# Fitting a minibinder to an SseB family protein

How do you bind a surface where greasy and charged side chains sit side by side? Our target, an SseB family protein, poses that problem: its isoleucines, prolines and aromatic rings lie among glutamates, amides and an arginine.

Here is the target: MSETDARDGDQVTARLDRLNEACRAAPQEIEPQIALWSAICSLDEWVFVNRGTAEQPRPYALAAEAGHLVCIYSTPERARAGAIANGLVAEGEAVPMFSTPLPSALDWVLGLAGAGVSGATVDYPQLGAWTPLPNLARFRQT

And here is the starting 90-residue minibinder: SFEEAFEKVKNILLKNPEKLSKRQVERIQELLEEFDEDSDEVFDYLLFMMFQTFPEVSKYYDLFIKKTKESKEILRKLMEAVVEKWKKNQ

Predicted structure:
């Protein structure tokens, strides 16, 4: 990984962290949430922790009472940190992951409704933000 | 039917209007004054707020996907109804 590529990832996560802080500071306001999810949908790609095979990738999802939340990661570094924090791998262990470029990633995630996914998180557990799938659908590019 | 879906969404919103904060209610009222005169921006904002606050209505997303005049009028009526109920409960 070049130094430039590592710096780009740091800028992405710093931006998302600031937008998430704005959401936490004003949890009753929708503008910060739209800004956060707009930024997430403007990324070049989404990263997922793979719980399936290379041939049939299955993204890590949270089993919550209200339904399953697919965990989107903004960078491979965030996905690795998330996998460790969620107990999926030990520290230092390789993390199976895959990435999908936007806009295809968005359509693919929306299609997970058929498998019982009702919403998505980003950079879980580092960020606490989540949204229902219809709120992602609004960012679909035509 | 379309009317049946509208009534189901309305019933979900009116069951728990207190999920809206006072600040959200104030914001809805401000945006409703602009609704007929704006582009899709007001519609998109109110729709996002509705799904975020009342995720149970997500399965009725098809009522809103095409952003027609009818879909905008339905969303306006839903927002007016939930604000009215919220105020009655205060």
């Amino acid at each position: 990984m070049s130094e430039t590529d590592a710096r780009d990832g740091d800028q992405v996560t710093a931006r998302l962290d600031r937008l998430n802080e704005a959401c936490r500071a004003a949890p009753q306001e929708i503008e910060p949430q739209i800004a956060l999810w707009s930024a997430i949908c403007s990324l070049d790609e989404w990263v997922f922790v793979n719980r399936g095979t290379a041939e049939q990738p299955r993204p890590y999802a949270l089993a919550a009472e209200a339904g399953h939340l697919v965990c989107i990661y903004s960078t491979p570094e965030r996905a690795r940190a998330g996998a460790i924090a969620n107990g999926l791998v030990a520290e230092g262990e390789a993390v199976p992951m895959f990435s999908t470029p936007l806009p295809s990633a968005l359509d693919w995630v929306l299609g997970l409704a058929g498998a019982g996914v009702s919403g998505a998180t980003v950079d879980y557990p580092q960020l606490g933000a989540w949204t229902p799938l219809p709120n992602l659908a609004r960012f679909r590019q035509t | 039917s379309f009317e049946e879906a509208f009534e189901k969404v309305k019933n979900i919103l009116l069951k728990n209007p207190e999920k809206l904060s006072k600040r959200q209610v104030e914001r809805i009222q401000e945006l409703l004054e602009e609704f007929d005169e704006d582009s899709d921006e007001v519609f998109d904002y109110l729709l996002f707020m509705m799904f975020q606050t009342f995720p149970e209505v997500s399965k009725y997303y098809d009522l809103f996907i095409k952003k027609t005049k009818e879909s905008k009028e339905i969303l306006r009526k839903l927002m007016e109804a939930v604000v009215e109920k919220w105020k009655k409960n205060q």

Every mutation is in the binder, and each variant is compared with the reference, the best design so far. All structures and outcomes are computed predictions, untested by experiment.

## 1. Position 53

We begin with threonine 53 to tyrosine, which is favored by the calculation. On binder helix 3, threonine has no lasting partner, while the longer tyrosine just reaches target Pro27, Gln28 and Ile30. Other contacts shift too, with binder Arg27 replacing Arg23 in a salt bridge to target Glu29, so the benefit may be indirect. This becomes the reference.

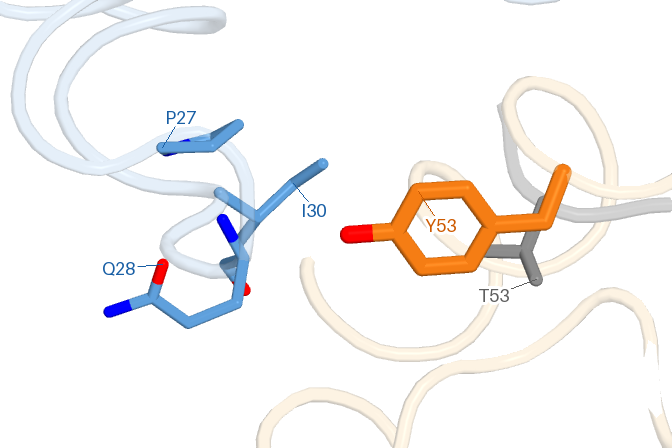
Threonine 53 (gray) to tyrosine (orange), with target Pro27, Gln28 and Ile30 in blue. Only one of the repeated predictions is pictured each time, with dashes for its possible hydrogen bonds; the discussion ignores those that don't recur across predictions.

## 2. Position 61

Tyrosine 61 to isoleucine is predicted to impair binding severely. From a binder loop, tyrosine rests against target Pro134 and Ala137. Isoleucine keeps only the proline contact, suggesting that it takes the ring's reach to cover both.

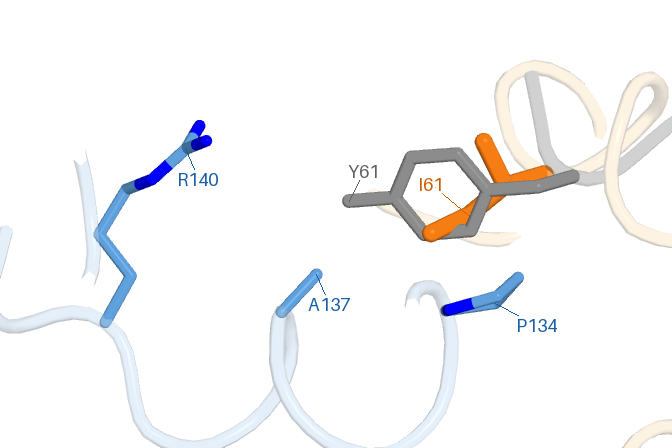
Tyrosine 61 to isoleucine, beside target Pro134, Ala137 and Arg140.

## 3. Position 27

For arginine 27 to alanine, the predicted effect is strongly negative. This helix 2 arginine forms salt bridges with target Glu29 and Glu31. Alanine has neither the charge nor the length, which probably explains the result, though a salt bridge from binder Asp44 to target Arg138 also disappears.

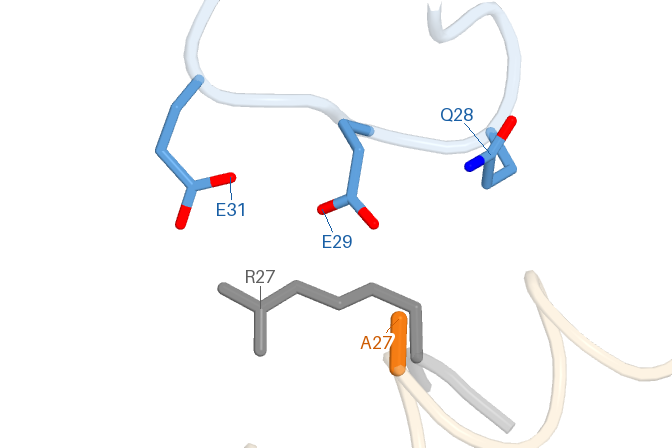
Arginine 27 to alanine, with target Gln28, Glu29 and Glu31.

## 4. Position 48

Phenylalanine 48 to tryptophan is predicted to improve binding. On helix 3, phenylalanine already sits among target Ile30, Gln33, Ile34, Asn135 and Arg138, its backbone hydrogen-bonded to Asn135. Tryptophan keeps all that, reaches target Trp37 and Phe139, and hydrogen-bonds to Gln33. A larger ring with an NH donor seems suited to this partly polar pocket. Binder Tyr53 also gains a hydrogen bond to the backbone of target Pro27. We carry the tryptophan forward.

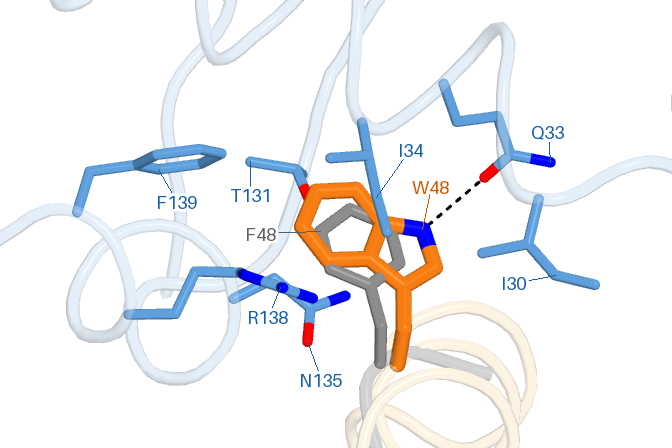
Phenylalanine 48 to tryptophan, among target Ile30, Gln33, Ile34, Asn135, Arg138 and Phe139.

## 5. Position 44

Aspartate 44 to glutamate leaves the prediction essentially unchanged. Either acid on helix 3 only grazes target Arg138, so the extra methylene appears to buy nothing. We keep aspartate.

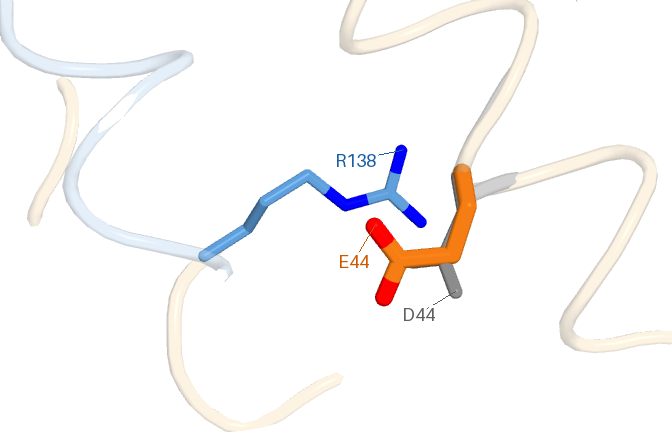
Aspartate 44 to glutamate, near target Arg138.

## 6. Positions 18 and 24

Now we pair glutamate 18 to glycine with glutamine 24 to leucine, and the predicted effect is neutral. Loop position 18 has no stable target contact, and on helix 2 leucine lies against target Gln28 as glutamine does. Binder Tyr53 adds a hydrogen bond to target Gln33, without evident benefit. The reference stands.

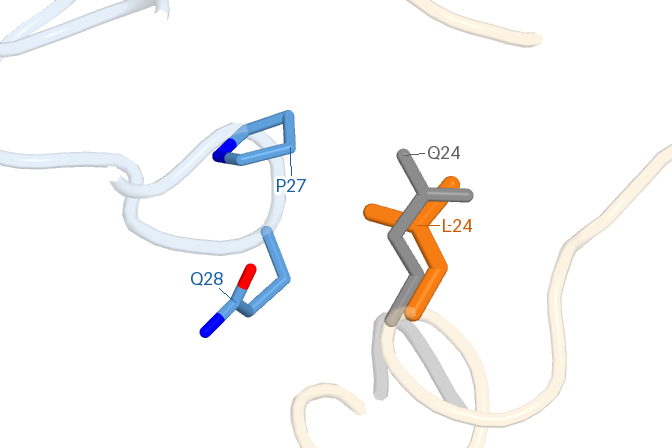
Glutamine 24 to leucine, beside target Pro27 and Gln28.

## 7. Positions 17 and 19

The calculation is indifferent to proline 17 to alanine combined with lysine 19 to arginine. Neither loop position engages the target before or after, and the pair is set aside.

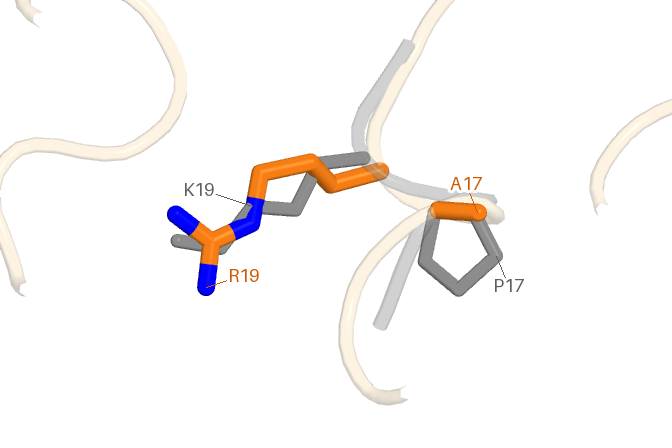
Proline 17 to alanine and lysine 19 to arginine, with no target residue close enough to draw.

## 8. Position 55

Proline 55 to phenylalanine is disfavored by the calculation. The loop proline leans on target Trp130; phenylalanine retains that contact and adds target Ala66 and Pro132. The contacts therefore don't explain the loss. Perhaps the loop depends on proline's constrained backbone.

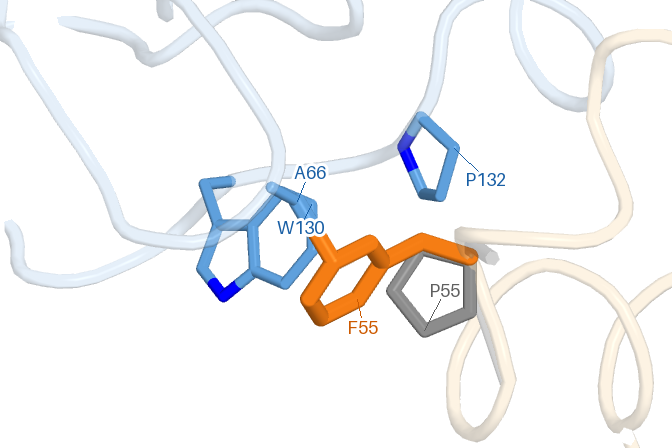
Proline 55 to phenylalanine, with target Ala66, Trp130 and Pro132.

## 9. Positions 19 and 45

With lysine 19 to arginine and tyrosine 45 to leucine together, the predicted effect is positive. Position 19 still has no target partner. On helix 3, leucine keeps tyrosine's contacts with target Ile30 and Glu31 but gives up Ile34. A smaller aliphatic group may fit more comfortably here, although neither mutation is tested alone. Both enter the reference.

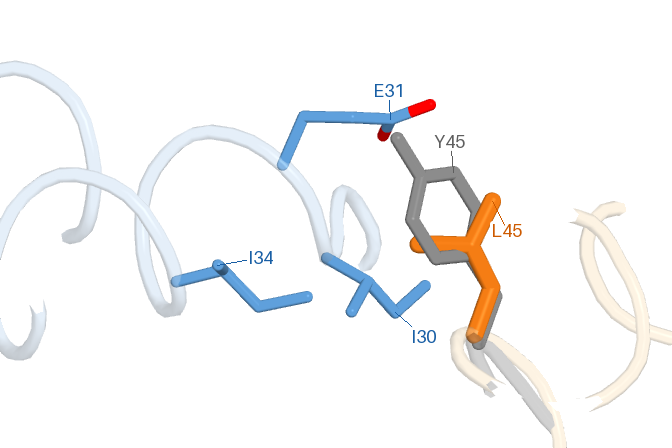
Tyrosine 45 to leucine, with target Ile30, Glu31 and Ile34.

## 10. Position 12

Isoleucine 12 to valine makes no appreciable difference to the prediction. This trims one carbon from a helix 1 residue that stays outside the interface. Isoleucine remains.

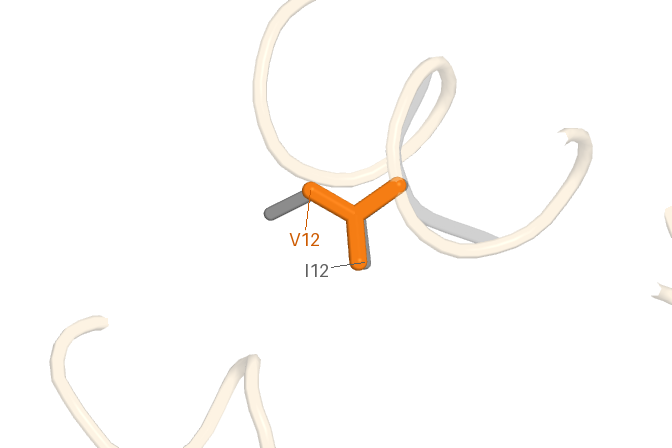
Isoleucine 12 to valine, with no target residue within drawing range.

## 11. Position 27

Arginine 27 to histidine is strongly disfavored by the calculation. Histidine touches target Ile30 and hydrogen-bonds to the backbone of Gln28, but both salt bridges vanish, as does binder Tyr53's bond to target Pro27. Histidine is shorter and mostly uncharged, so, like alanine, it points to a need for a long, positive side chain.

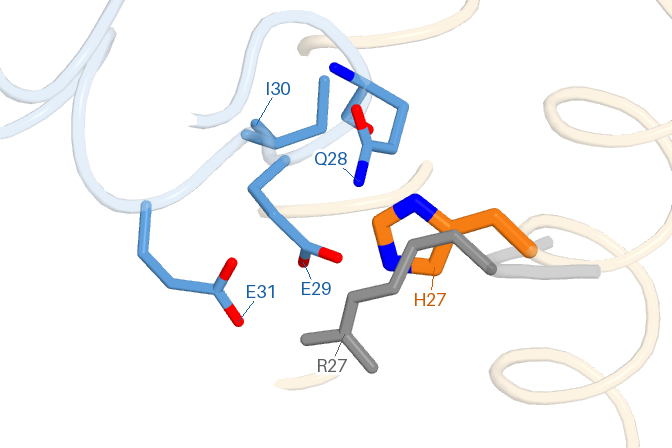
Arginine 27 to histidine, with target Gln28, Glu29, Ile30 and Glu31.

## 12. Positions 6 and 24

Phenylalanine 6 to tyrosine plus glutamine 24 to leucine leaves predicted binding about level. Position 6, on helix 1, makes no lasting target contact, and leucine again meets target Gln28. Binder Gln52 loses its packing against target Thr131 at no apparent net cost. We adopt neither mutation.

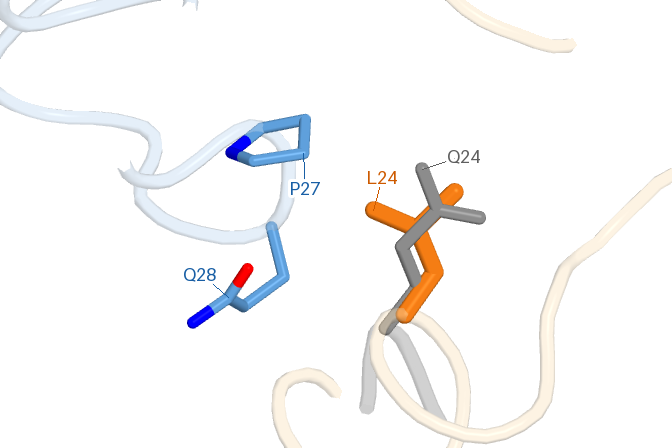
Glutamine 24 to leucine, near target Pro27 and Gln28.

## 13. Position 58

Serine 58 to glutamate is predicted to impair binding. The small loop serine nestles against target Pro134, and glutamate additionally reaches target Ser118. One possible cost is stripping water from a carboxylate that gains no salt bridge in return.

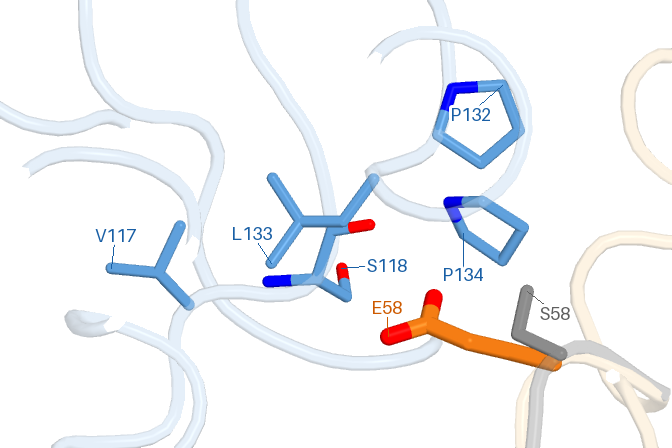
Serine 58 to glutamate, with target residues including Ser118 and Pro134.

## 14. Positions 18 and 80

For glutamate 18 to glycine with glutamate 80 to lysine, the predicted effect is negligible. The binder's charge shifts in the positive direction, but neither the loop site nor the helix 4 site holds a target contact. The reference is unchanged.

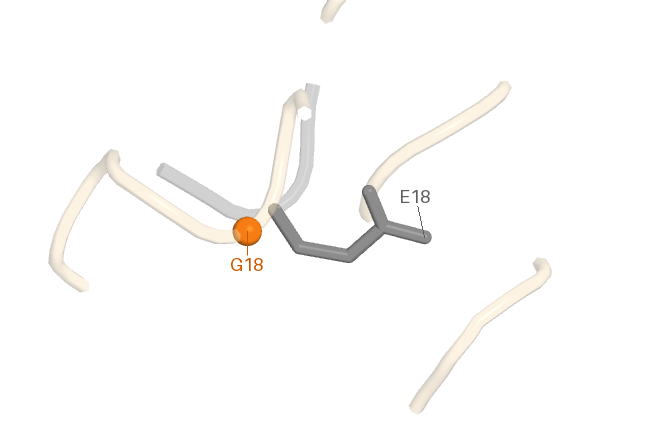
Glutamate 18 to glycine, with no target residue near enough to show.

## 15. Position 49

The calculation heavily disfavors methionine 49 to lysine. Methionine, on helix 3, lies against target Ile30. With lysine there is no reliable bound structure to inspect, so we can only infer that a charge is unwelcome against that hydrophobic side chain.

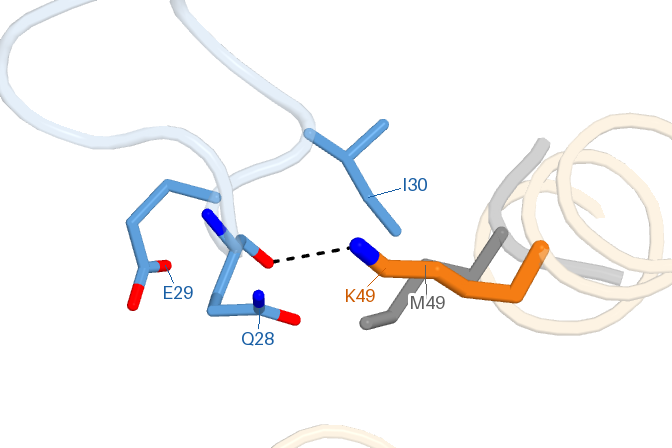
Methionine 49 to lysine, with target Gln28, Glu29 and Ile30.

## 16. Positions 52 and 53

Glutamine 52 to lysine together with tyrosine 53 to valine is predicted to impair binding greatly. Glutamine, whose amide both donates and accepts, hydrogen-bonds to target Thr131, Asn135 and the backbone of Trp130. Lysine lies along Trp130 and keeps only the last of those bonds. Valine, meanwhile, loses tyrosine's bond to the backbone of target Pro27. Either helix 3 change could be responsible, or both.

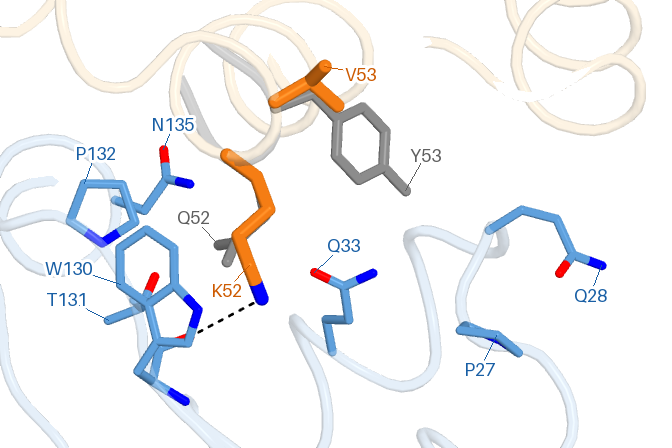
Glutamine 52 to lysine and tyrosine 53 to valine, with target residues including Pro27, Trp130, Thr131 and Asn135.

## 17. Positions 24 and 33

Glutamine 24 to leucine with glutamate 33 to aspartate is neither favored nor disfavored. Both sit on binder helix 2, where leucine preserves the contact with target Gln28 and neither acid engages the target. We keep the reference.

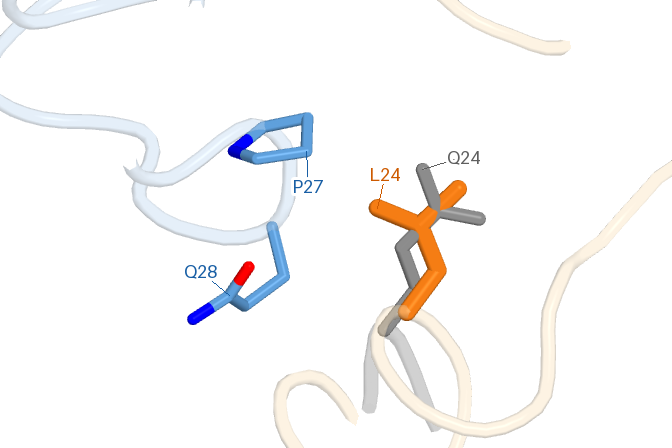
Glutamine 24 to leucine, alongside target Pro27 and Gln28.

## 18. Position 51

Phenylalanine 51 to serine has a large negative predicted effect. The helix 3 ring covers target Pro134, whereas serine merely brushes Pro132, Pro134 and Asn135. Binder Trp48 also loses its backbone hydrogen bond to target Asn135. Aromatic rings pack well against proline, and this one may steady its neighbors too.

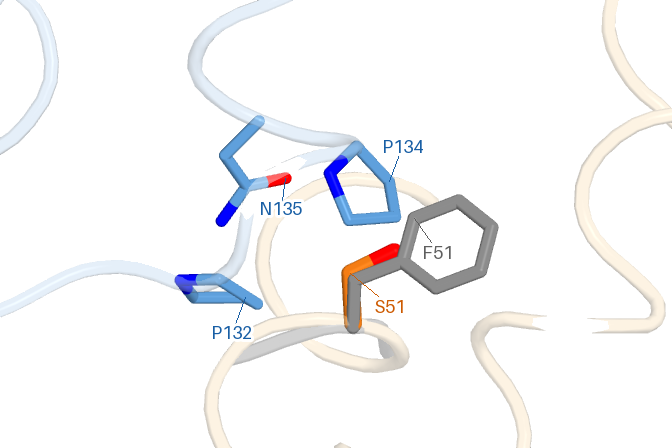
Phenylalanine 51 to serine, with target Pro132, Pro134 and Asn135.

## 19. Positions 24 and 45

Glutamine 24 to alanine with leucine 45 to isoleucine is sharply disfavored by the calculation. Alanine scarcely reaches target Gln28, isoleucine keeps target Ile30 but loses Glu31, and binder Tyr53's bond to target Pro27 goes. Lost reach at 24 or branching near the backbone at 45 could each matter; this variant cannot separate them.

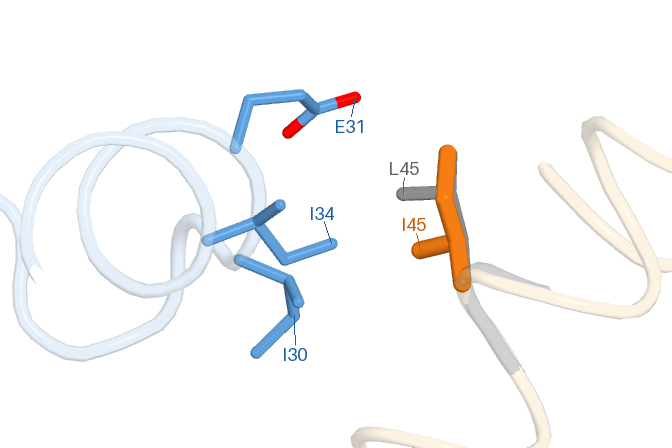
Leucine 45 to isoleucine, with target Ile30, Glu31 and Ile34.

## What this target wants

The best design, strongly favored over the start by the calculation, carries threonine 53 to tyrosine, phenylalanine 48 to tryptophan, lysine 19 to arginine and tyrosine 45 to leucine.

Its sequence is: SFEEAFEKVKNILLKNPERLSKRQVERIQELLEEFDEDSDEVFDLLLWMMFQYFPEVSKYYDLFIKKTKESKEILRKLMEAVVEKWKKNQ

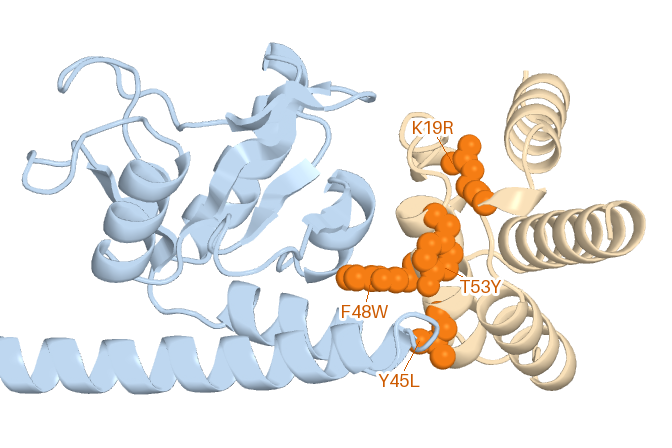
The final complex, with the target pale blue, the binder pale orange and side chains that differ from the start as orange spheres.

The predictions favor an interface built on binder helix 3. Trp48 fills the partly polar pocket, nonpolar Leu45 and Met49 meet target Ile30, and Gln52 and Tyr53 supply hydrogen bonds. From helix 2, a long, positive Arg27 pairs with target Glu29 and Glu31. Around target Pro134, the preference is for aromatic rings at binder positions 51 and 61 and a small serine at 58, with binder Pro55 against target Trp130.

Binder position 24 appears to accept glutamine or leucine, and variants confined to positions outside the interface change little. The predictions argue against removing the charge at 27, adding one at 49 or 58, giving up the rings at 51 or 61, or trading Pro55 for a bulky ring, even one that touches more of the target.